Target, a hemerythrin-like domain-containing protein from Sphingomonadaceae: MDLDELRRQHAAIGLTARALEQAVSETYQPDGVARLRWQLARQLMTHVAFEDRIFYPTLKRSAEARTRDRATMLERELGALGDRFKAYMTDWSDARIRREWPAFCAETRPILNMLMDRIGQEDRLFDTLAHDRTIRHGTTARSA

Starting design, a 93-residue minibinder: MNEEIIENLEEFIEDLKKERERAKKSEDPEFKKAMVEFYDYMIDVFSEFLELAKKGDEKLLEKAIKKYKKNDPRYSAAADFYEFLLKEEKKKE

Predicted starting complex, target first:
Amino acid sequence: MDLDELRRQHAAIGLTARALEQAVSETYQPDGVARLRWQLARQLMTHVAFEDRIFYPTLKRSAEARTRDRATMLERELGALGDRFKAYMTDWSDARIRREWPAFCAETRPILNMLMDRIGQEDRLFDTLAHDRTIRHGTTARSA
Amino acid sequence: MNEEIIENLEEFIEDLKKERERAKKSEDPEFKKAMVEFYDYMIDVFSEFLELAKKGDEKLLEKAIKKYKKNDPRYSAAADFYEFLLKEEKKKE
């Protein structure tokens, strides 16, 4: 499994989330908020769909019970995260954002924290999977 | 049909195409095959949504979204997102 592709997707989501976080730190709505929100939504929905179709089904077929159990737990939490993000996008039309900028900022920050926390959890899972593959193969020559 | 929804779909399809080209460079052949097939499928589905959105036929677009959700319930979150965008656009009117 190519974990580097998944890490790249995480990095891209992280960059967009940080840009939106910076935008919502402004007293007045800057240009580009709608573009950043759409970009984040597209990146997140693509990532979630990829994980749901390919990544987590693969881990759930692992020979190791720990990996299967962890994948099942994280997959369940991923569904809940997607639902919460969708509700957040639903609550905030472009018109409402213009009228209620401070409230939008206050609600956006916890959503971004949730996304970054999830990415961190998955990055730690990727570290574990890469380590186990290296040990299991016994042939890694990259580092001493 | 809202031009913002059309522009969002166009950008999404372009992003999917970029991801597909990146996936073709993967050195893991099973993962590469799965990723390219996944992106090809997503591009096909959302290109149909885009064409229906450009025609302005909201009923046909809703039907296409429902068909996609029936065929691939695991990916319904992405389809639900665009279904929501359509409902939000109707509220503006």

The site was a mostly helical surface. Target W38, M45, A49, F50 and M89 offered nonpolar packing, flanked by charged target residues including D2, E5, R8, R42, R53 and K86. The binder met it with helices 1, 2 and 4 and nearby loops. All structures and binding effects here were computed, not measured.

Each candidate was made from the best design so far and compared with it. Residues belong to the binder unless marked as the target's.

## Candidate 1: M35Q

M35Q, in helix 2, improved predicted binding and was kept. Methionine had packed against target E5 and F50, while glutamine held only F50. Nearby, F31 traded target E5 for I54, and Y39 reached target F50. A neutral polar side chain may suit this border between acidic and aromatic residues.

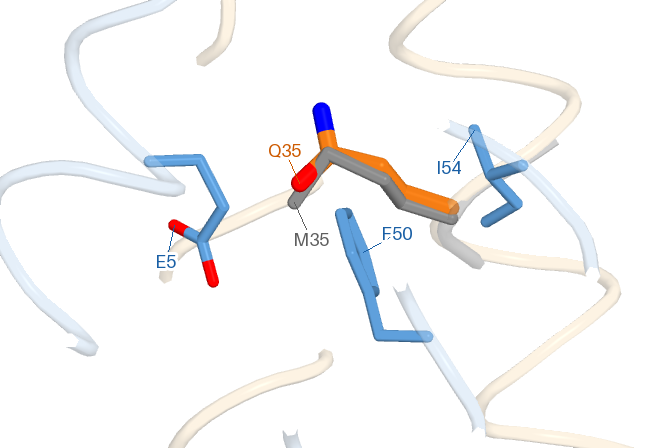
M35Q with target E5, F50 and I54; close-ups show the old side chain gray, the new one orange and target residues blue. Only one of the repeated predictions is pictured each time, with dashes for its possible hydrogen bonds; a bond that most other predictions lack is treated as absent in the text.

## Candidate 2: N8L

With N8L, in helix 1, predicted binding was reduced, so asparagine stayed. Both residues packed on target W38, and D72 gained a salt bridge to target R53. Leucine cannot hydrogen-bond through its side chain, which may have mattered so near target R42.

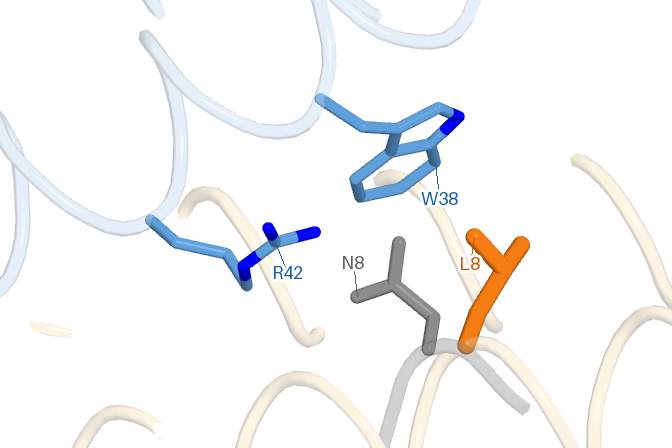
N8L with target W38 and R42.

## Candidate 3: L85H

The predicted effect of L85H, in helix 4, was positive, and it was carried forward. Histidine lay against target W38 as leucine had, so the contacts left the gain unexplained. A large aliphatic group was apparently unnecessary here.

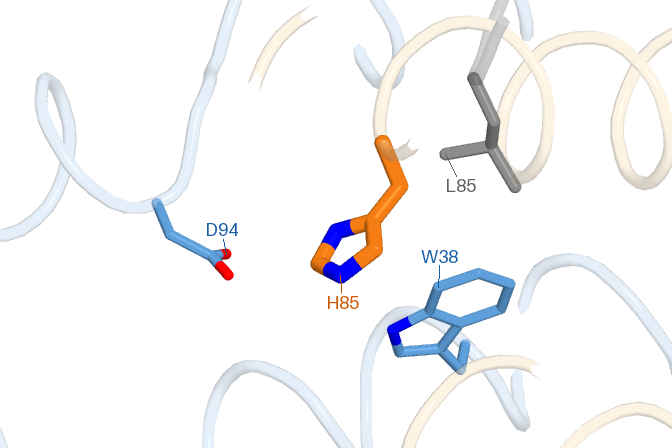
L85H with target W38 and D94.

## Candidate 4: Y82F

Y82F, in helix 4, reduced predicted binding and was dropped. Tyrosine had rested on target W38, but phenylalanine found no lasting contact. Despite gains elsewhere, N8 lost its hydrogen bond to target R42 and Y39 left target F50. The hydroxyl may have helped position the ring.

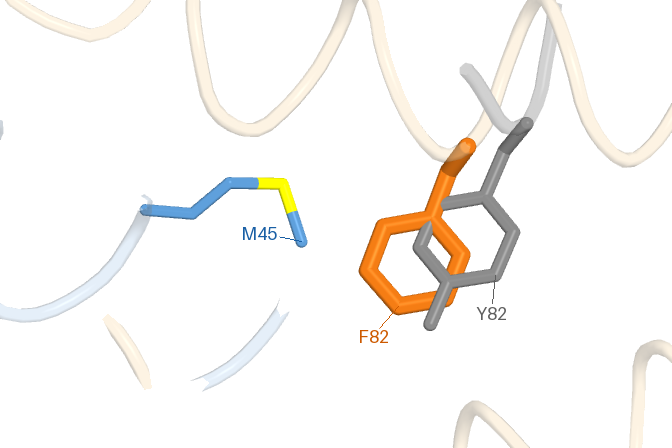
Y82F with target M45, the old binder overlaid on the new pose.

## Candidate 5: F12L and R22S

Together, the helix 1 mutations F12L and R22S left predicted binding essentially unchanged, and neither was kept. Leucine took over phenylalanine's packing on target R42. Serine hydrogen-bonded to target R8, replacing an arginine that had lain against that like charge. The individual effects could not be separated.

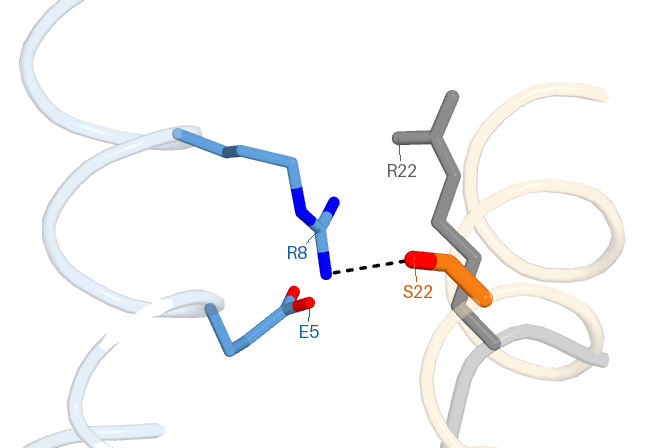
R22S with target E5 and R8.

## Candidate 6: F12Q and F84A

Predicted binding was about the same with F12Q in helix 1 and F84A in helix 4, so both were set aside. Glutamine still packed on target R42, whereas alanine gave up phenylalanine's contact with target S93. Some packing elsewhere also disappeared. Neither ring seemed essential, at least in this pairing.

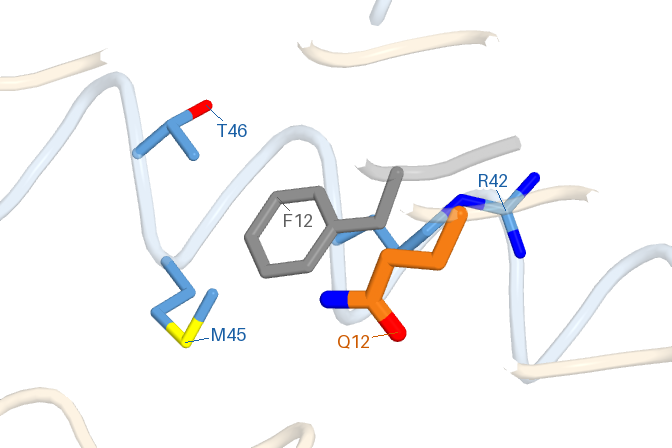
F12Q with target R42, M45 and T46.

## Candidate 7: H85A

H85A improved predicted binding and replaced histidine in the best design so far. Even alanine touched target W38. With histidine favored over leucine and alanine over both, less hydrophobic bulk may have let helix 4 settle more comfortably beside the tryptophan.

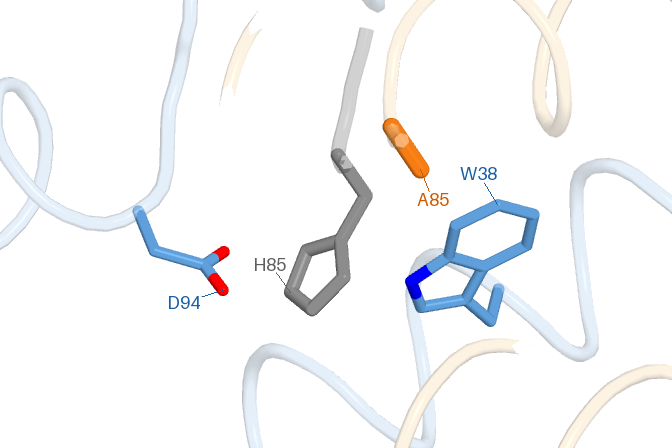
H85A with target W38 and D94.

## Candidate 8: R74H

The loop mutation R74H had a roughly neutral predicted effect and was not retained. Arginine had packed on target D52 and hydrogen-bonded to its backbone. Histidine also made a hydrogen bond to that residue, while Y75 lost one to target R53. Either polar side chain seemed adequate.

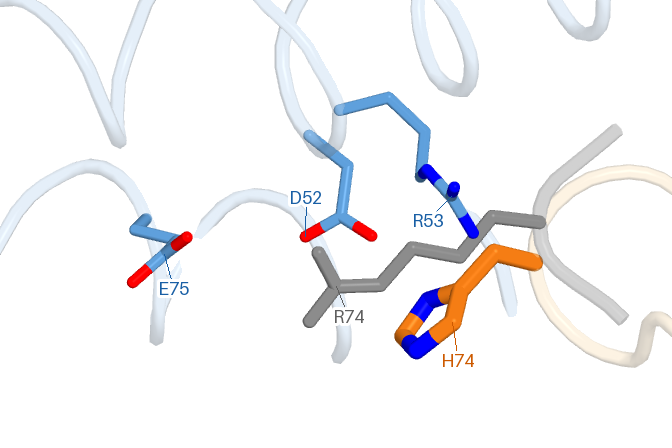
R74H with target D52, R53 and E75.

## Candidate 9: F81R

For F81R, in helix 4, the predicted effect was negative, and phenylalanine remained. Its ring had nestled among target W38, A41, M45, F85, K86 and M89. Arginine kept only W38 and M89 and brought its positive charge near target R37. New contacts elsewhere apparently could not make up for filling this largely hydrophobic hollow poorly.

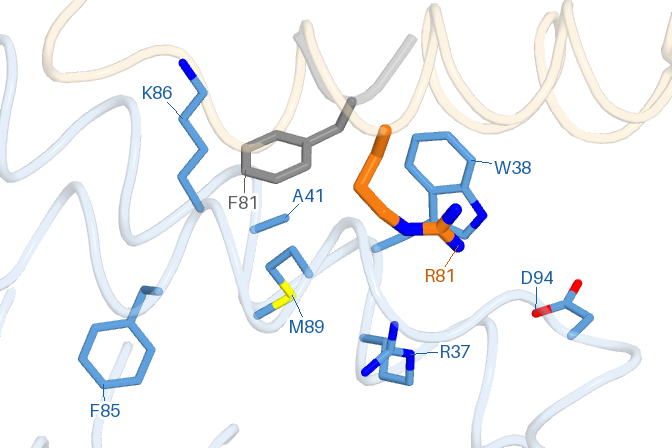
F81R with target R37, W38, A41, F85, K86, M89 and D94.

## Candidate 10: Q35D

Q35D sharply reduced predicted binding and was discarded. Glutamine had lain against target E5 and F50. Aspartate still touched F50 but put a negative charge beside target D2 and E5. F31 lost target F50 and I54, and A34 also lost I54. Repulsion probably unsettled helix 2, a problem neither methionine nor glutamine would pose.

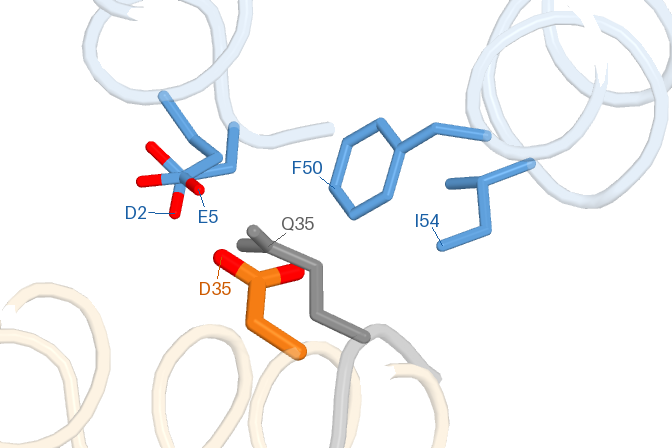
Q35D with target D2, E5, F50 and I54.

## Candidate 11: D80W and F84Y

Combining D80W and F84Y in helix 4 reduced predicted binding, and neither went forward. Tryptophan packed on target K86 and M89, giving up aspartate's salt bridge to K86. Tyrosine kept target T90, left S93 and hydrogen-bonded to the M89 backbone. F81 lost target M45, perhaps displaced by the added bulk, though neither mutation could be blamed alone.

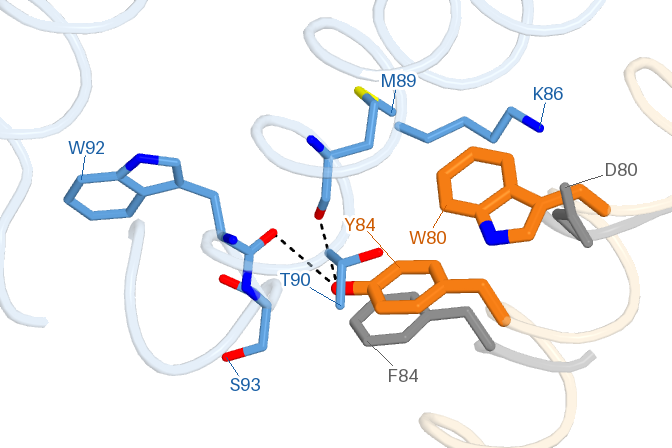
D80W and F84Y with target K86, M89, T90, W92 and S93.

## Candidate 12: E88L

Predicted binding was reduced by E88L, in helix 4, so glutamate stayed. Leucine packed on target T90 instead of S93, and F81 lost touch with target M45, F85 and K86. This change at the rim may have pulled the helix away from its central contacts.

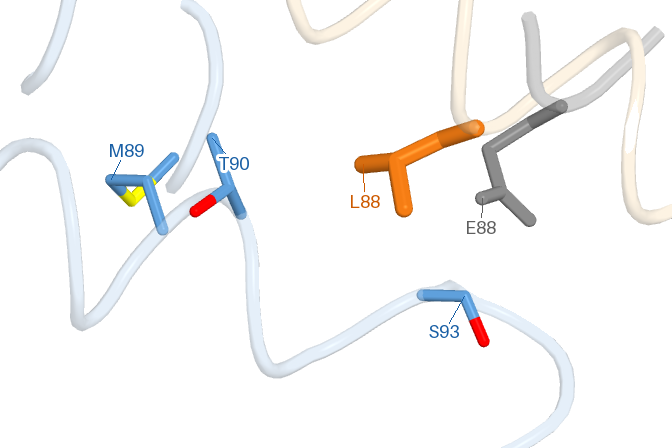
E88L with target M89, T90 and S93.

## Candidate 13: A78K

A78K, in helix 4, had a strongly negative predicted effect and was rejected. Alanine had only grazed target M45. With lysine, the complex could not be modelled reliably, so its contacts were unknown. Burying a charge beside the methionine was a plausible cause.

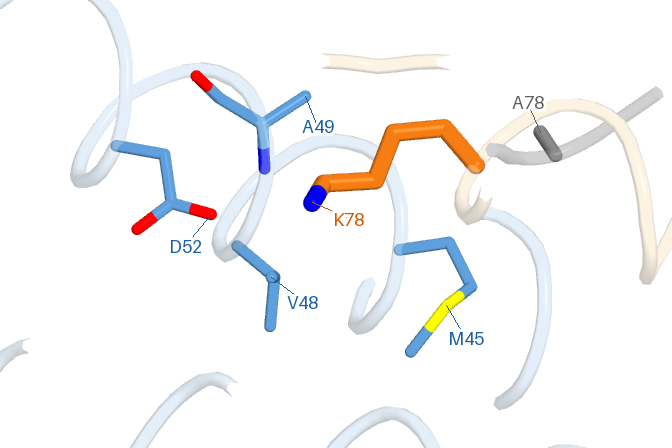
A78K overlaid on the earlier design's pose, with target M45, V48, A49 and D52.

## Candidate 14: A78L

At the same position, A78L improved predicted binding and was adopted. Leucine packed on target R42 and M45, where alanine had scarcely reached the methionine, and D72 formed a salt bridge with target R53. Given the lysine result, there seemed to be room for a larger side chain if it was nonpolar.

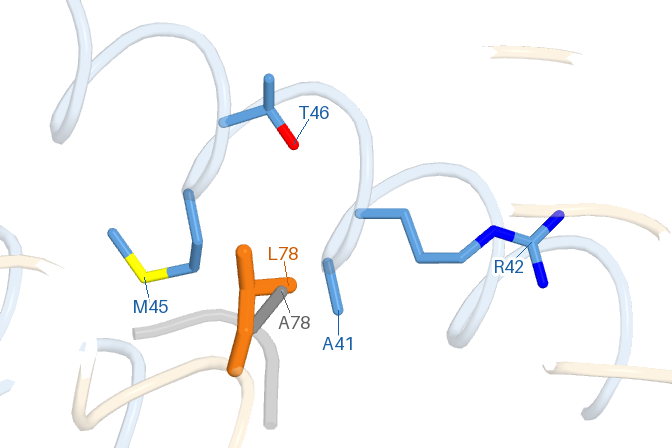
A78L with target A41, R42, M45 and T46.

## Candidate 15: E11D

E11D, in helix 1, left predicted binding about level and was not kept. Glutamate's salt bridge to target R42 dwindled to a faint contact with the shorter aspartate, and the D72 bridge disappeared too. D15, which also paired with target R42, may have been sufficient.

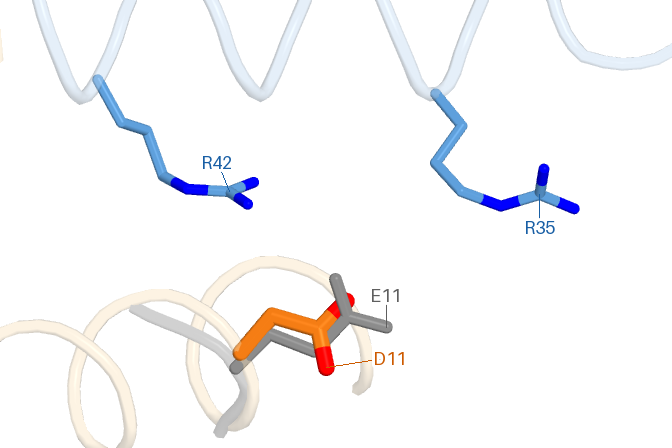
E11D with target R35 and R42.

## Candidate 16: R22N

Predicted binding was virtually unchanged with R22N, so the best design so far stood. Arginine had formed a salt bridge to target E5 while crowding the like-charged target R8. Asparagine only brushed E5, so losing both attraction and repulsion may have evened out. The D72 bridge was again absent.

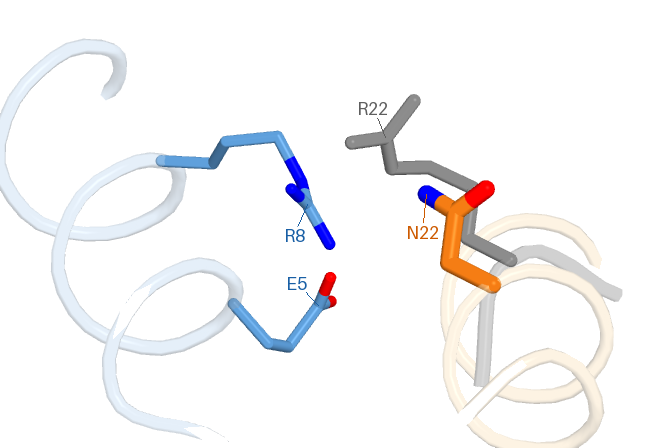
R22N with target E5 and R8.

## Candidate 17: R22N and D80S

R22N together with D80S improved predicted binding, and both were kept. Asparagine lightly touched target E5 and R8. Serine gave up aspartate's salt bridge and merely skimmed target K86 and T90. E19 gained a hydrogen bond to target Q9 and S26 packed on target D2, while some contacts lapsed, including A85 with target W38.

Since R22N alone had been neutral, the gain pointed to D80S or its combination with R22N. The contacts offered no clear reason.

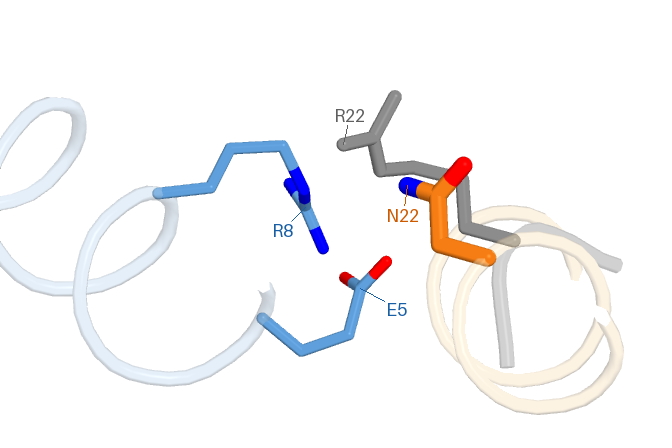
R22N with target E5 and R8.

## The final design

The last candidate was the best overall, carrying R22N, M35Q, A78L, D80S and L85A. Its predicted binding was greatly improved over the start, and its interface was modelled with confidence.

Final sequence: MNEEIIENLEEFIEDLKKERENAKKSEDPEFKKAQVEFYDYMIDVFSEFLELAKKGDEKLLEKAIKKYKKNDPRYSALASFYEFALKEEKKKE

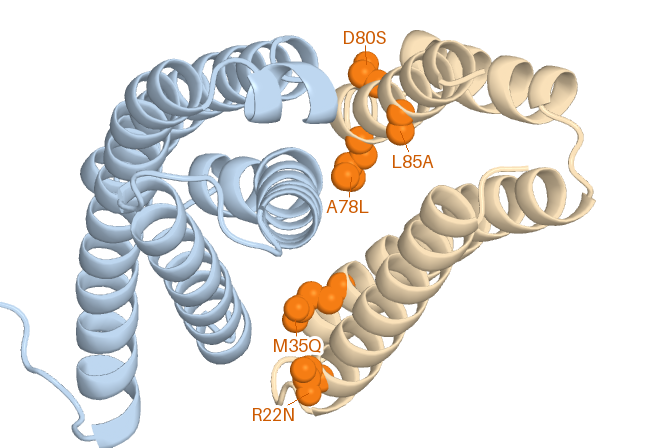
The final complex, with the target pale blue, the binder pale orange and side chains that differ from the start as orange spheres.

## What this target wants

The predictions favored a hydrophobic center on helix 4: F81 in the hollow around target W38, M45 and M89, leucine at 78 against target M45, and tyrosine at 82 on target W38. Around it they preferred small residues, alanine at 85 and serine at 80 (tested alongside N22), and glutamate over leaner-in-polarity leucine at 88.

On helix 2, neutral, polar Q35 was preferred beside target F50. F31 and F38 packed there too, and Y39 hydrogen-bonded to target Q9, though these were never varied. Helix 1 supplied polar partners: N8, E11 and D15 for target R42, and E19 for target R8. Positions 11, 12, 22 and 74 tolerated the substitutions tried.

The predictions argued most strongly against a negative charge at 35 and a positive one at 78. They also disfavored arginine at 81, leucine at 8, phenylalanine at 82 and paired bulky additions at 80 and 84. Several salt bridges proved expendable in the models, whereas candidates that loosened F81's packing consistently had reduced predicted binding.